Scientist: The target is a gammaproteobacterial 3-oxoacyl-ACP reductase, an enzyme of fatty acid synthesis, possibly shown as just one domain. The site spans an exposed strand and the helices and loops around it.

The target sequence is MFAAAVDTFGGVDILVNNAGIFIPKPFAEYTEADVDALVGTNLKGFFYPSQAAARIMTAQGHGHIIAITASVALQPDTRVPALLPVLVKGGLNQAVKGLALELAASGVQVNAVAPGIIDTPLHSGNVEGLGALSPSGRTGSPQDVVDAVLYLTDARFVSGVILPVDGGSTAGTWH

The starting binder, a 65-residue miniprotein, is MKIVFYLATPKVPHNFEFNVKKEGRKKFILEVFKFFLKVQSEDYSKEELKKAYEEFKEELKKKFQ

Co-folded model of the target and the binder:
Amino acid sequence: MFAAAVDTFGGVDILVNNAGIFIPKPFAEYTEADVDALVGTNLKGFFYPSQAAARIMTAQGHGHIIAITASVALQPDTRVPALLPVLVKGGLNQAVKGLALELAASGVQVNAVAPGIIDTPLHSGNVEGLGALSPSGRTGSPQDVVDAVLYLTDARFVSGVILPVDGGSTAGTWH
Amino acid sequence: MKIVFYLATPKVPHNFEFNVKKEGRKKFILEVFKFFLKVQSEDYSKEELKKAYEEFKEELKKKFQ
């Protein structure tokens, strides 16, 4: 994995791991296909690319793994029935901390950005209703997520952090 | 800076592997993240997704290499 980056550039400085899909459903409605999809995409999509990057980065003595997770995995909300993503992405949030600790002595940082509800270019028209899931009454933008990633790329003494980009949705009870 | 942006969808995972100057990092990360949001929100076949990845990769090469 990353053979072109190693062959062409001599290594990897940053991995942005944006492995994931989001499948909101009532718990009883999840199918085996849903579970297989999230395990294959989110869990394995974090594990194997991060493992390959970690091997390269530890040999280099530097690097930074930045995972994109989800704010619902920090603080579940019954208005968003999403237990399967909570299970998988919640585990990823803890794995980011564990991997950050394991790789710290090698000069490698590991962090996550946990977005809330973000406007996409192909909205189904549900953006205005989704704003109610934020204390501010609005959704975030792709730029909001990217700004957090950029901060982390330059943050030399930040490791093991799950940075919410959610307009305060996970700060506490706010209804 | 040597940035790998890893995308995983249920059908086809892909890497975007680029050496990006510091001044270009925001634009690079934003373009790849927007592309990800687009392919996540559309019902691409496996073949359509592979084609979209290759076309986008060539676009990134022109902009950032």

How do they meet?

Colleague: Every structure and binding effect here is computed, not measured. The binder's first strand pairs with target Asp13 to Asn18, while its helix lies along target Pro142 to Asp154. Substituted residues always belong to the binder, and the partners I name belong to the target. Each round starts from the best design so far, the parent sequence.

Scientist: What about Tyr6 to Ser with Lys22 to Arg?

Colleague: Tyr6 makes backbone hydrogen bonds with Val16 and Asn18 and rests against Asn17, Ala19, Gly45 and Pro49. Lys22 has no lasting partner. The pair outperforms the start in silico and becomes the parent sequence. Ser6 keeps the backbone bonds and Pro49, while Arg22 forms a salt bridge with Asp154, a plausible source of the gain.

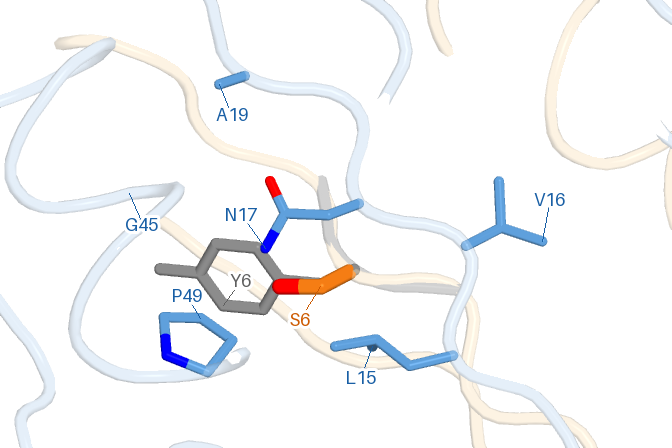
Tyr6 to Ser near target Asn17, Gly45 and Pro49, with the old side chain gray, the new one orange and target residues blue. Dashes in these pictures mark polar contacts in a single prediction; the discussion ignores those that don't recur across predictions.

Scientist: Next, Ser6 to Asn and Arg25 to Gln?

Colleague: Ser6 touches Pro49, while Arg25 meets Leu150, hydrogen-bonds to Thr153 and pairs with Asp154. Computed binding drops sharply. Asn6 adds hydrogen bonds to Asn17, Ala19 and Gly45, but Gln25 only grazes the helix. Weaker anchoring there, or strain along the strand, may be responsible.

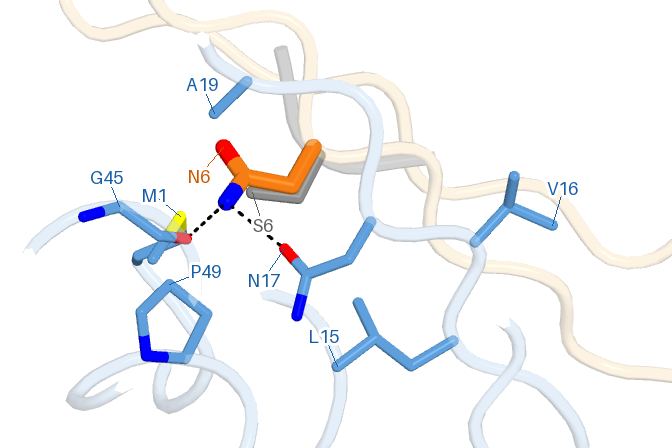
Ser6 to Asn beside target Asn17, Ala19 and Gly45.

Scientist: And Lys2 to Arg with Leu7 to Ile?

Colleague: Lys2 lies against Gly11 and Val12 and bonds through its backbone to Asp13 and Ile14. Leu7 just brushes Asn18. These substitutions are predicted to improve binding, and both are carried forward. The contacts stay the same, so they don't explain why.

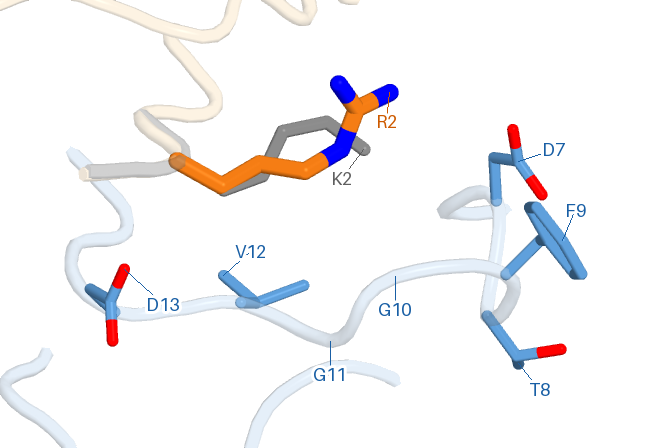
Lys2 to Arg near target Gly11, Val12 and Asp13.

Scientist: How about Met1 to Val and Arg25 to Leu?

Colleague: Met1 covers Asp13 and Ile14, and Arg25 still reaches Leu150, Thr153 and Asp154. Computed binding goes up, giving a new parent sequence. Val1 keeps Ile14, Leu25 keeps Leu150, and binder Arg2 gains a salt bridge to Asp13 and a hydrogen bond to Gly10. The smaller valine may make room for it, while leucine probably suits the nonpolar Leu150.

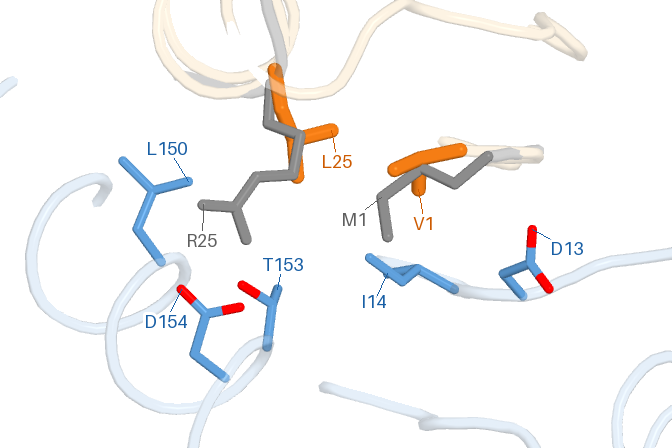
Met1 to Val and Arg25 to Leu, with target Asp13, Ile14, Leu150 and Asp154.

Scientist: Suppose we now combine Ser6 to Asn with Leu25 to Gln.

Colleague: Ser6 sits by Pro49 and Leu25 against Leu150. This variant underperforms badly in silico. Asn6 again adds hydrogen bonds, Gln25 makes little contact, and binder Arg2 loses its salt bridge. Both rounds with Asn6 also contain Gln25, so the blame can't be divided.

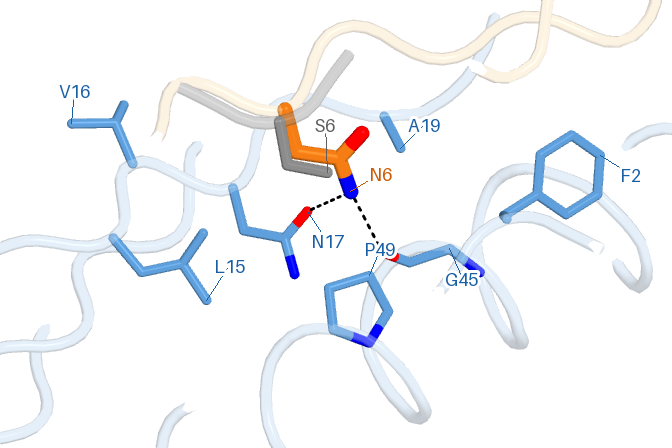
Ser6 to Asn among target Val16, Asn17 and Gly45.

Scientist: What happens with Ser6 to Trp and Ile29 to Phe?

Colleague: Ser6 has its Pro49 contact, and Ile29 rests on Val146 and Val149. The prediction is impaired binding. Trp6 spreads to Met1, Phe2 and Asn17, and Phe29 to Val16, Leu150 and Thr153. But binder Ala8 loses its backbone bond to Asn18, suggesting that the added bulk disturbs strand pairing.

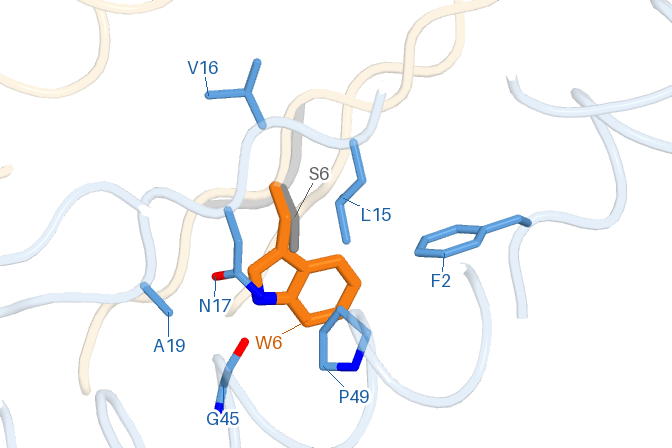
Ser6 to Trp near target Phe2, Asn17 and Pro49.

Scientist: On the second strand, Glu17 to Gln and Asn19 to Tyr?

Colleague: Glu17 touches Phe2 and Ala4 and hydrogen-bonds to the backbone of Ala4 and Ala5. Asn19 meets Phe9. Computed binding goes down. Gln17 retains only Ala5, and Tyr19 finds no new partner. A looser hold on the target's first helix might contribute.

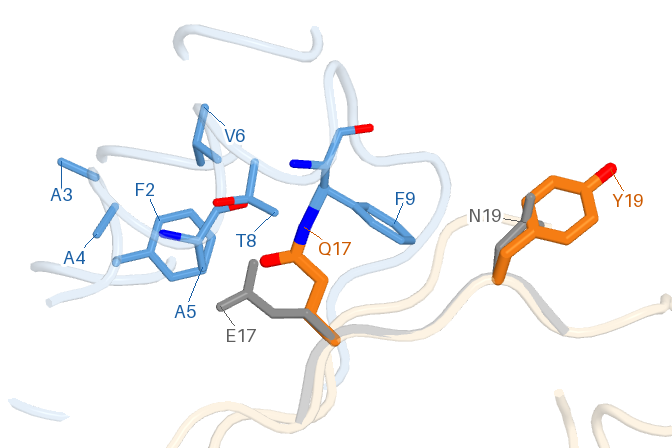
Glu17 to Gln and Asn19 to Tyr, with target Phe2, Ala4, Ala5 and Phe9.

Scientist: Then Ile3 to Arg with Phe36 to Ile?

Colleague: Ile3 leans on Ile14, and Phe36 on Asn18. Together the substitutions are predicted to impair binding severely. Ile36 keeps Asn18, but Arg3 takes up contacts typical of binder Arg2, from Phe9 to Asp13, and binder Val1 leaves Ile14. The strand seems to slip out of register.

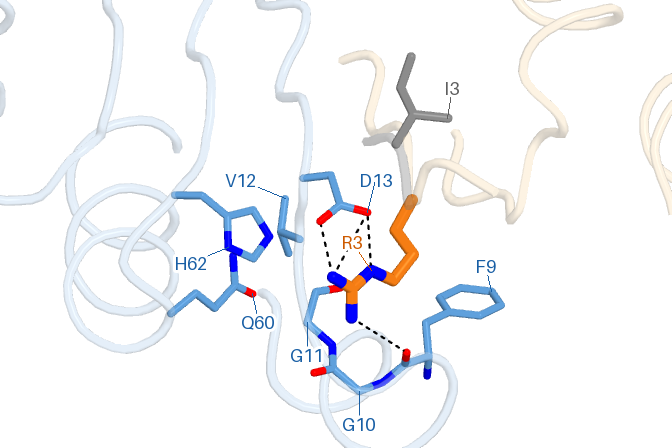
Ile3 to Arg near target Phe9, Gly10 and Asp13.

Scientist: How do Val1 to Tyr and Asn15 to Met fare?

Colleague: Val1 contacts Ile14, and Asn15 contacts Phe2. The variant underperforms in silico. Both contacts survive and Met15 adds Pro49, yet binder Arg2 loses its bonds to Gly10 and the Asp13 side chain, perhaps crowded by the tyrosine.

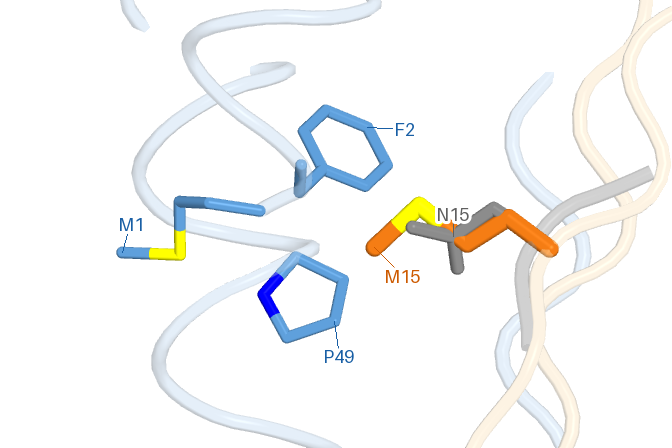
Asn15 to Met beside target Met1, Phe2 and Pro49.

Scientist: What of Ser6 to Tyr with Ser41 to Ala?

Colleague: Ser6 meets Pro49, and Ser41 meets Leu122. Computed binding is about level, so the parent sequence stays. Tyr6 recovers its original contacts and Ala41 adds Pro121. Position 6 can apparently take a ring, which hints that Arg22 mattered more in the opening round.

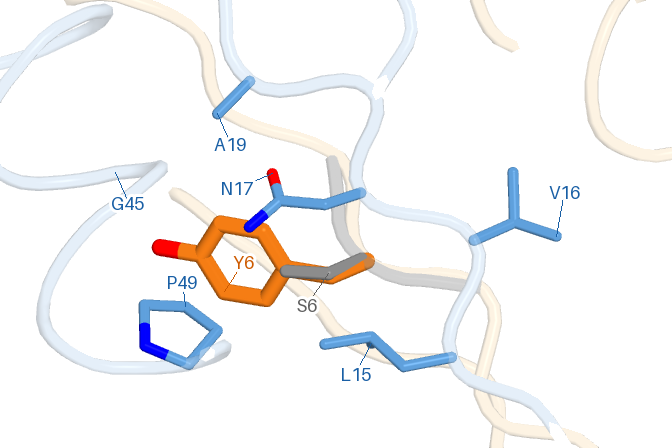
Ser6 to Tyr near target Asn17, Ala19, Gly45 and Pro49.

Scientist: And Phe18 to Leu with Lys34 to Arg?

Colleague: Phe18 skims Phe9, while Lys34 lies against Pro142. The pair performs much like the parent sequence in silico and isn't kept. Both new side chains make only faint contact, so these positions probably contribute little.

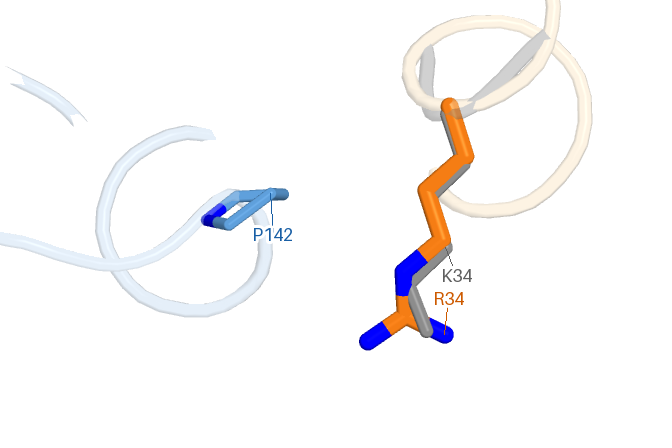
Lys34 to Arg beside target Pro142.

Scientist: Leu37 to Phe and Ser41 to Glu?

Colleague: Leu37 spans Thr120 and Pro142, and Ser41 touches Leu122. No real change in binding is predicted, and the parent sequence stands. Phe37 gives up Pro142 while Glu41 gains a hydrogen bond to His123, possibly an even trade.

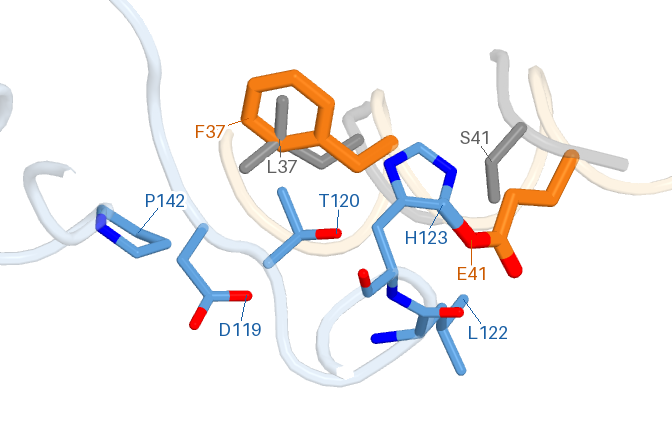
Leu37 to Phe and Ser41 to Glu, with target Thr120, Leu122, His123 and Pro142.

Scientist: What follows from Ile29 to Leu and Phe33 to Ile?

Colleague: Ile29 sits on Val146 and Val149, and Phe33 nestles among Asn18, Ile68, Pro142, Val145 and Val146. Computed binding falls. Leu29 adds Leu150, but Ile33 hardly reaches the surface, probably being too short to fill this largely hydrophobic space.

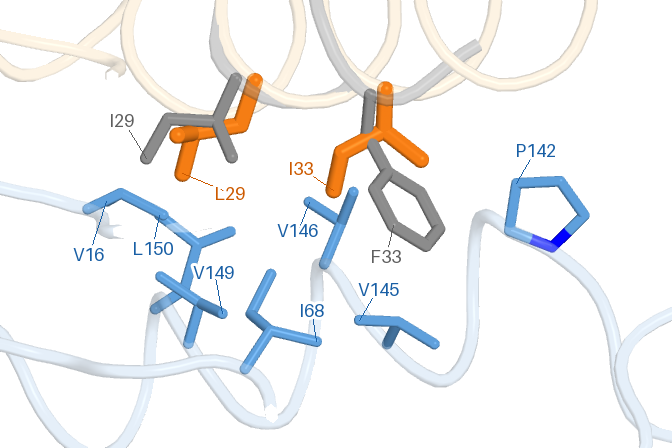
Ile29 to Leu and Phe33 to Ile, with target Ile68, Pro142, Val146 and Val149.

Scientist: How about Val1 to Leu with Pro10 to Ile?

Colleague: Val1 rests on Ile14 and Pro10 on Ile21. This is predicted to impair binding. Leu1 shifts to Asp13, while Ile10 keeps Ile21. Losing the Ile14 contact, or proline's stiffening of the loop, could account for it.

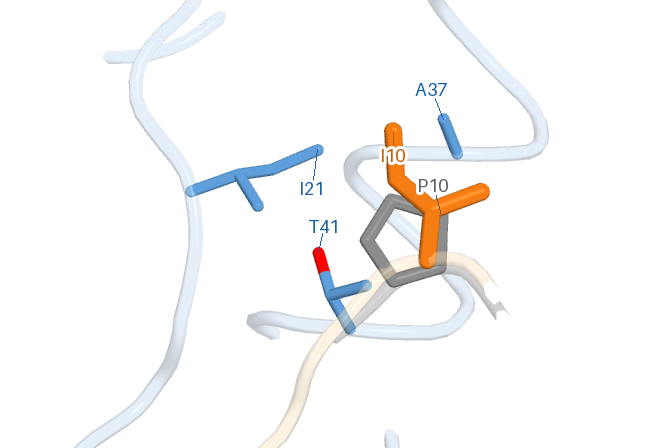
Pro10 to Ile near target Ile21 and Thr41.

Scientist: And Val4 to Pro with Ile7 to Val?

Colleague: Val4 fits against Phe2, Val12 and Leu15, with backbone bonds to Ile14 and Val16. Ile7 grazes Asn18. The variant underperforms heavily in silico, and its position on the target can't be modelled reliably. Proline has no backbone NH to donate, so it likely breaks the strand pairing.

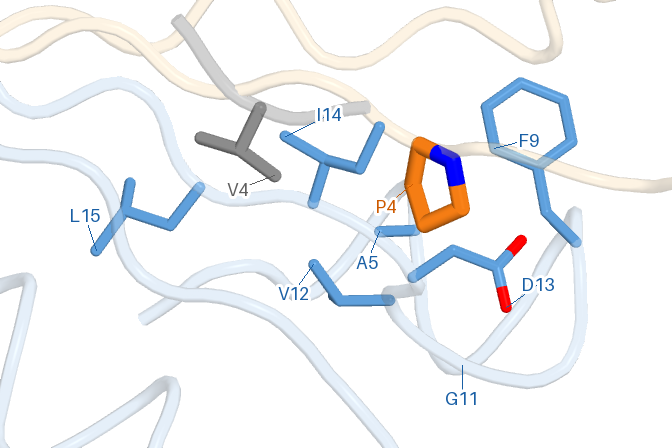
Val4 to Pro, overlaid on the parent sequence's pose, near target Val12, Ile14 and Leu15.

Scientist: What about Glu17 to Ile and Phe36 to Asn?

Colleague: Glu17 holds Phe2, Ala4 and Ala5, and Phe36 lies on Asn18. Computed binding hardly moves, and neither is kept. Ile17 settles against Ala5 and Phe9, and Asn36 hydrogen-bonds to the Asn18 backbone. These contacts may offset the lost ones, so glutamate seems dispensable.

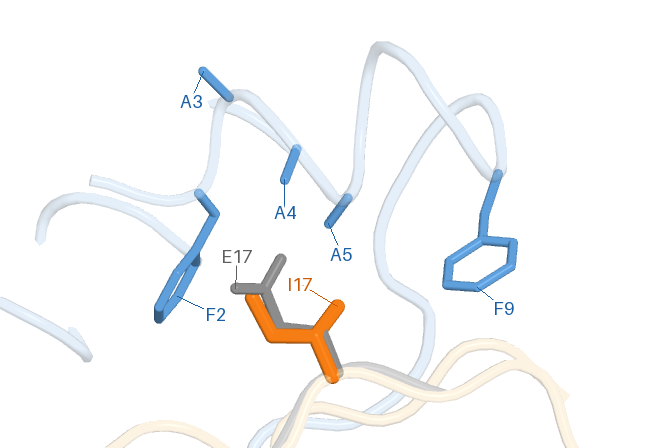
Glu17 to Ile beside target Phe2, Ala5 and Phe9.

Scientist: And Pro10 to Ser with Phe36 to Asp?

Colleague: Pro10 touches Ile21, and Phe36 touches Asn18. Predicted binding is essentially unchanged, so the parent sequence remains. Ser10 makes only light contact, and Asp36 hydrogen-bonds to Asn18. Proline appears optional, and a polar bond can seemingly stand in for the ring.

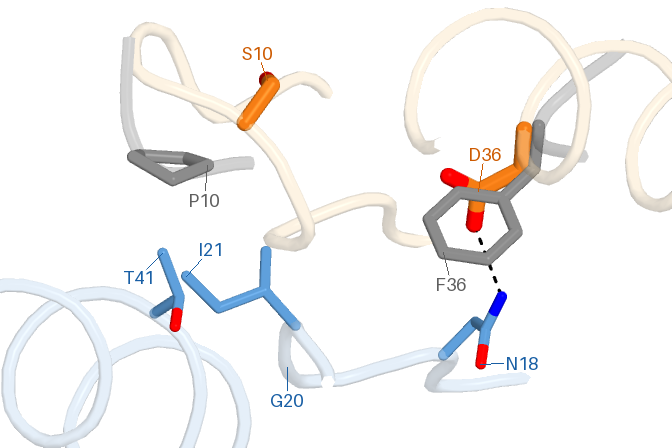
Pro10 to Ser and Phe36 to Asp, with target Asn18, Ile21 and Thr41.

Scientist: Which design comes out best overall?

Colleague: The one from round four, carrying Val1, Arg2, Ser6, Ile7, Arg22 and Leu25. It far outperforms the start in silico, with a confidently predicted interface.

Its sequence is VRIVFSIATPKVPHNFEFNVKREGLKKFILEVFKFFLKVQSEDYSKEELKKAYEEFKEELKKKFQ

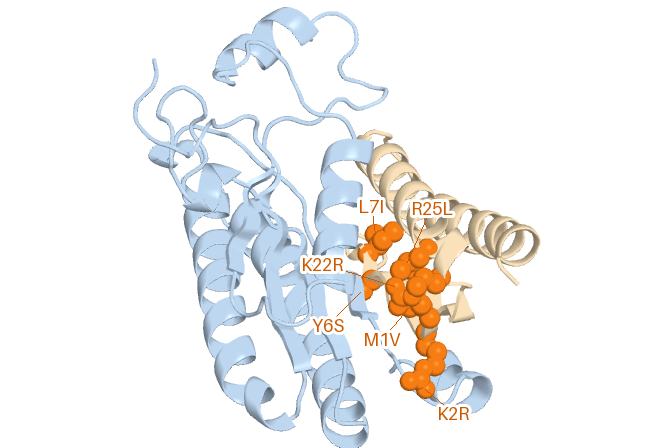
The final complex, with the target pale blue, the binder pale orange and side chains that differ from the start as orange spheres.

Scientist: So what does this target want from a binder?

Colleague: The predictions favor a first strand paired in register with target Asp13 to Asn18. Binder Val1, Ile3 and Val4 supply compact hydrophobic side chains, Arg2 reaches target Asp13, and position 6 accepts serine or tyrosine. On the helix, they favor Leu25, Ile29 and an aromatic Phe33 against the target's nonpolar stripe from Pro142 to Leu150, flanked by Arg22 and Lys26 pairing with target Asp154 and Asp147. Binder positions 18, 34, 36, 37 and 41 look more forgiving.

Because substitutions come in pairs, individual effects remain inferences. Still, the predictions argue against proline at 4, arginine at 3, larger residues at 1, a shorter side chain at 33, and Asn6 combined with Gln25. Extra contacts seem to be worth little when they disturb the strand pairing.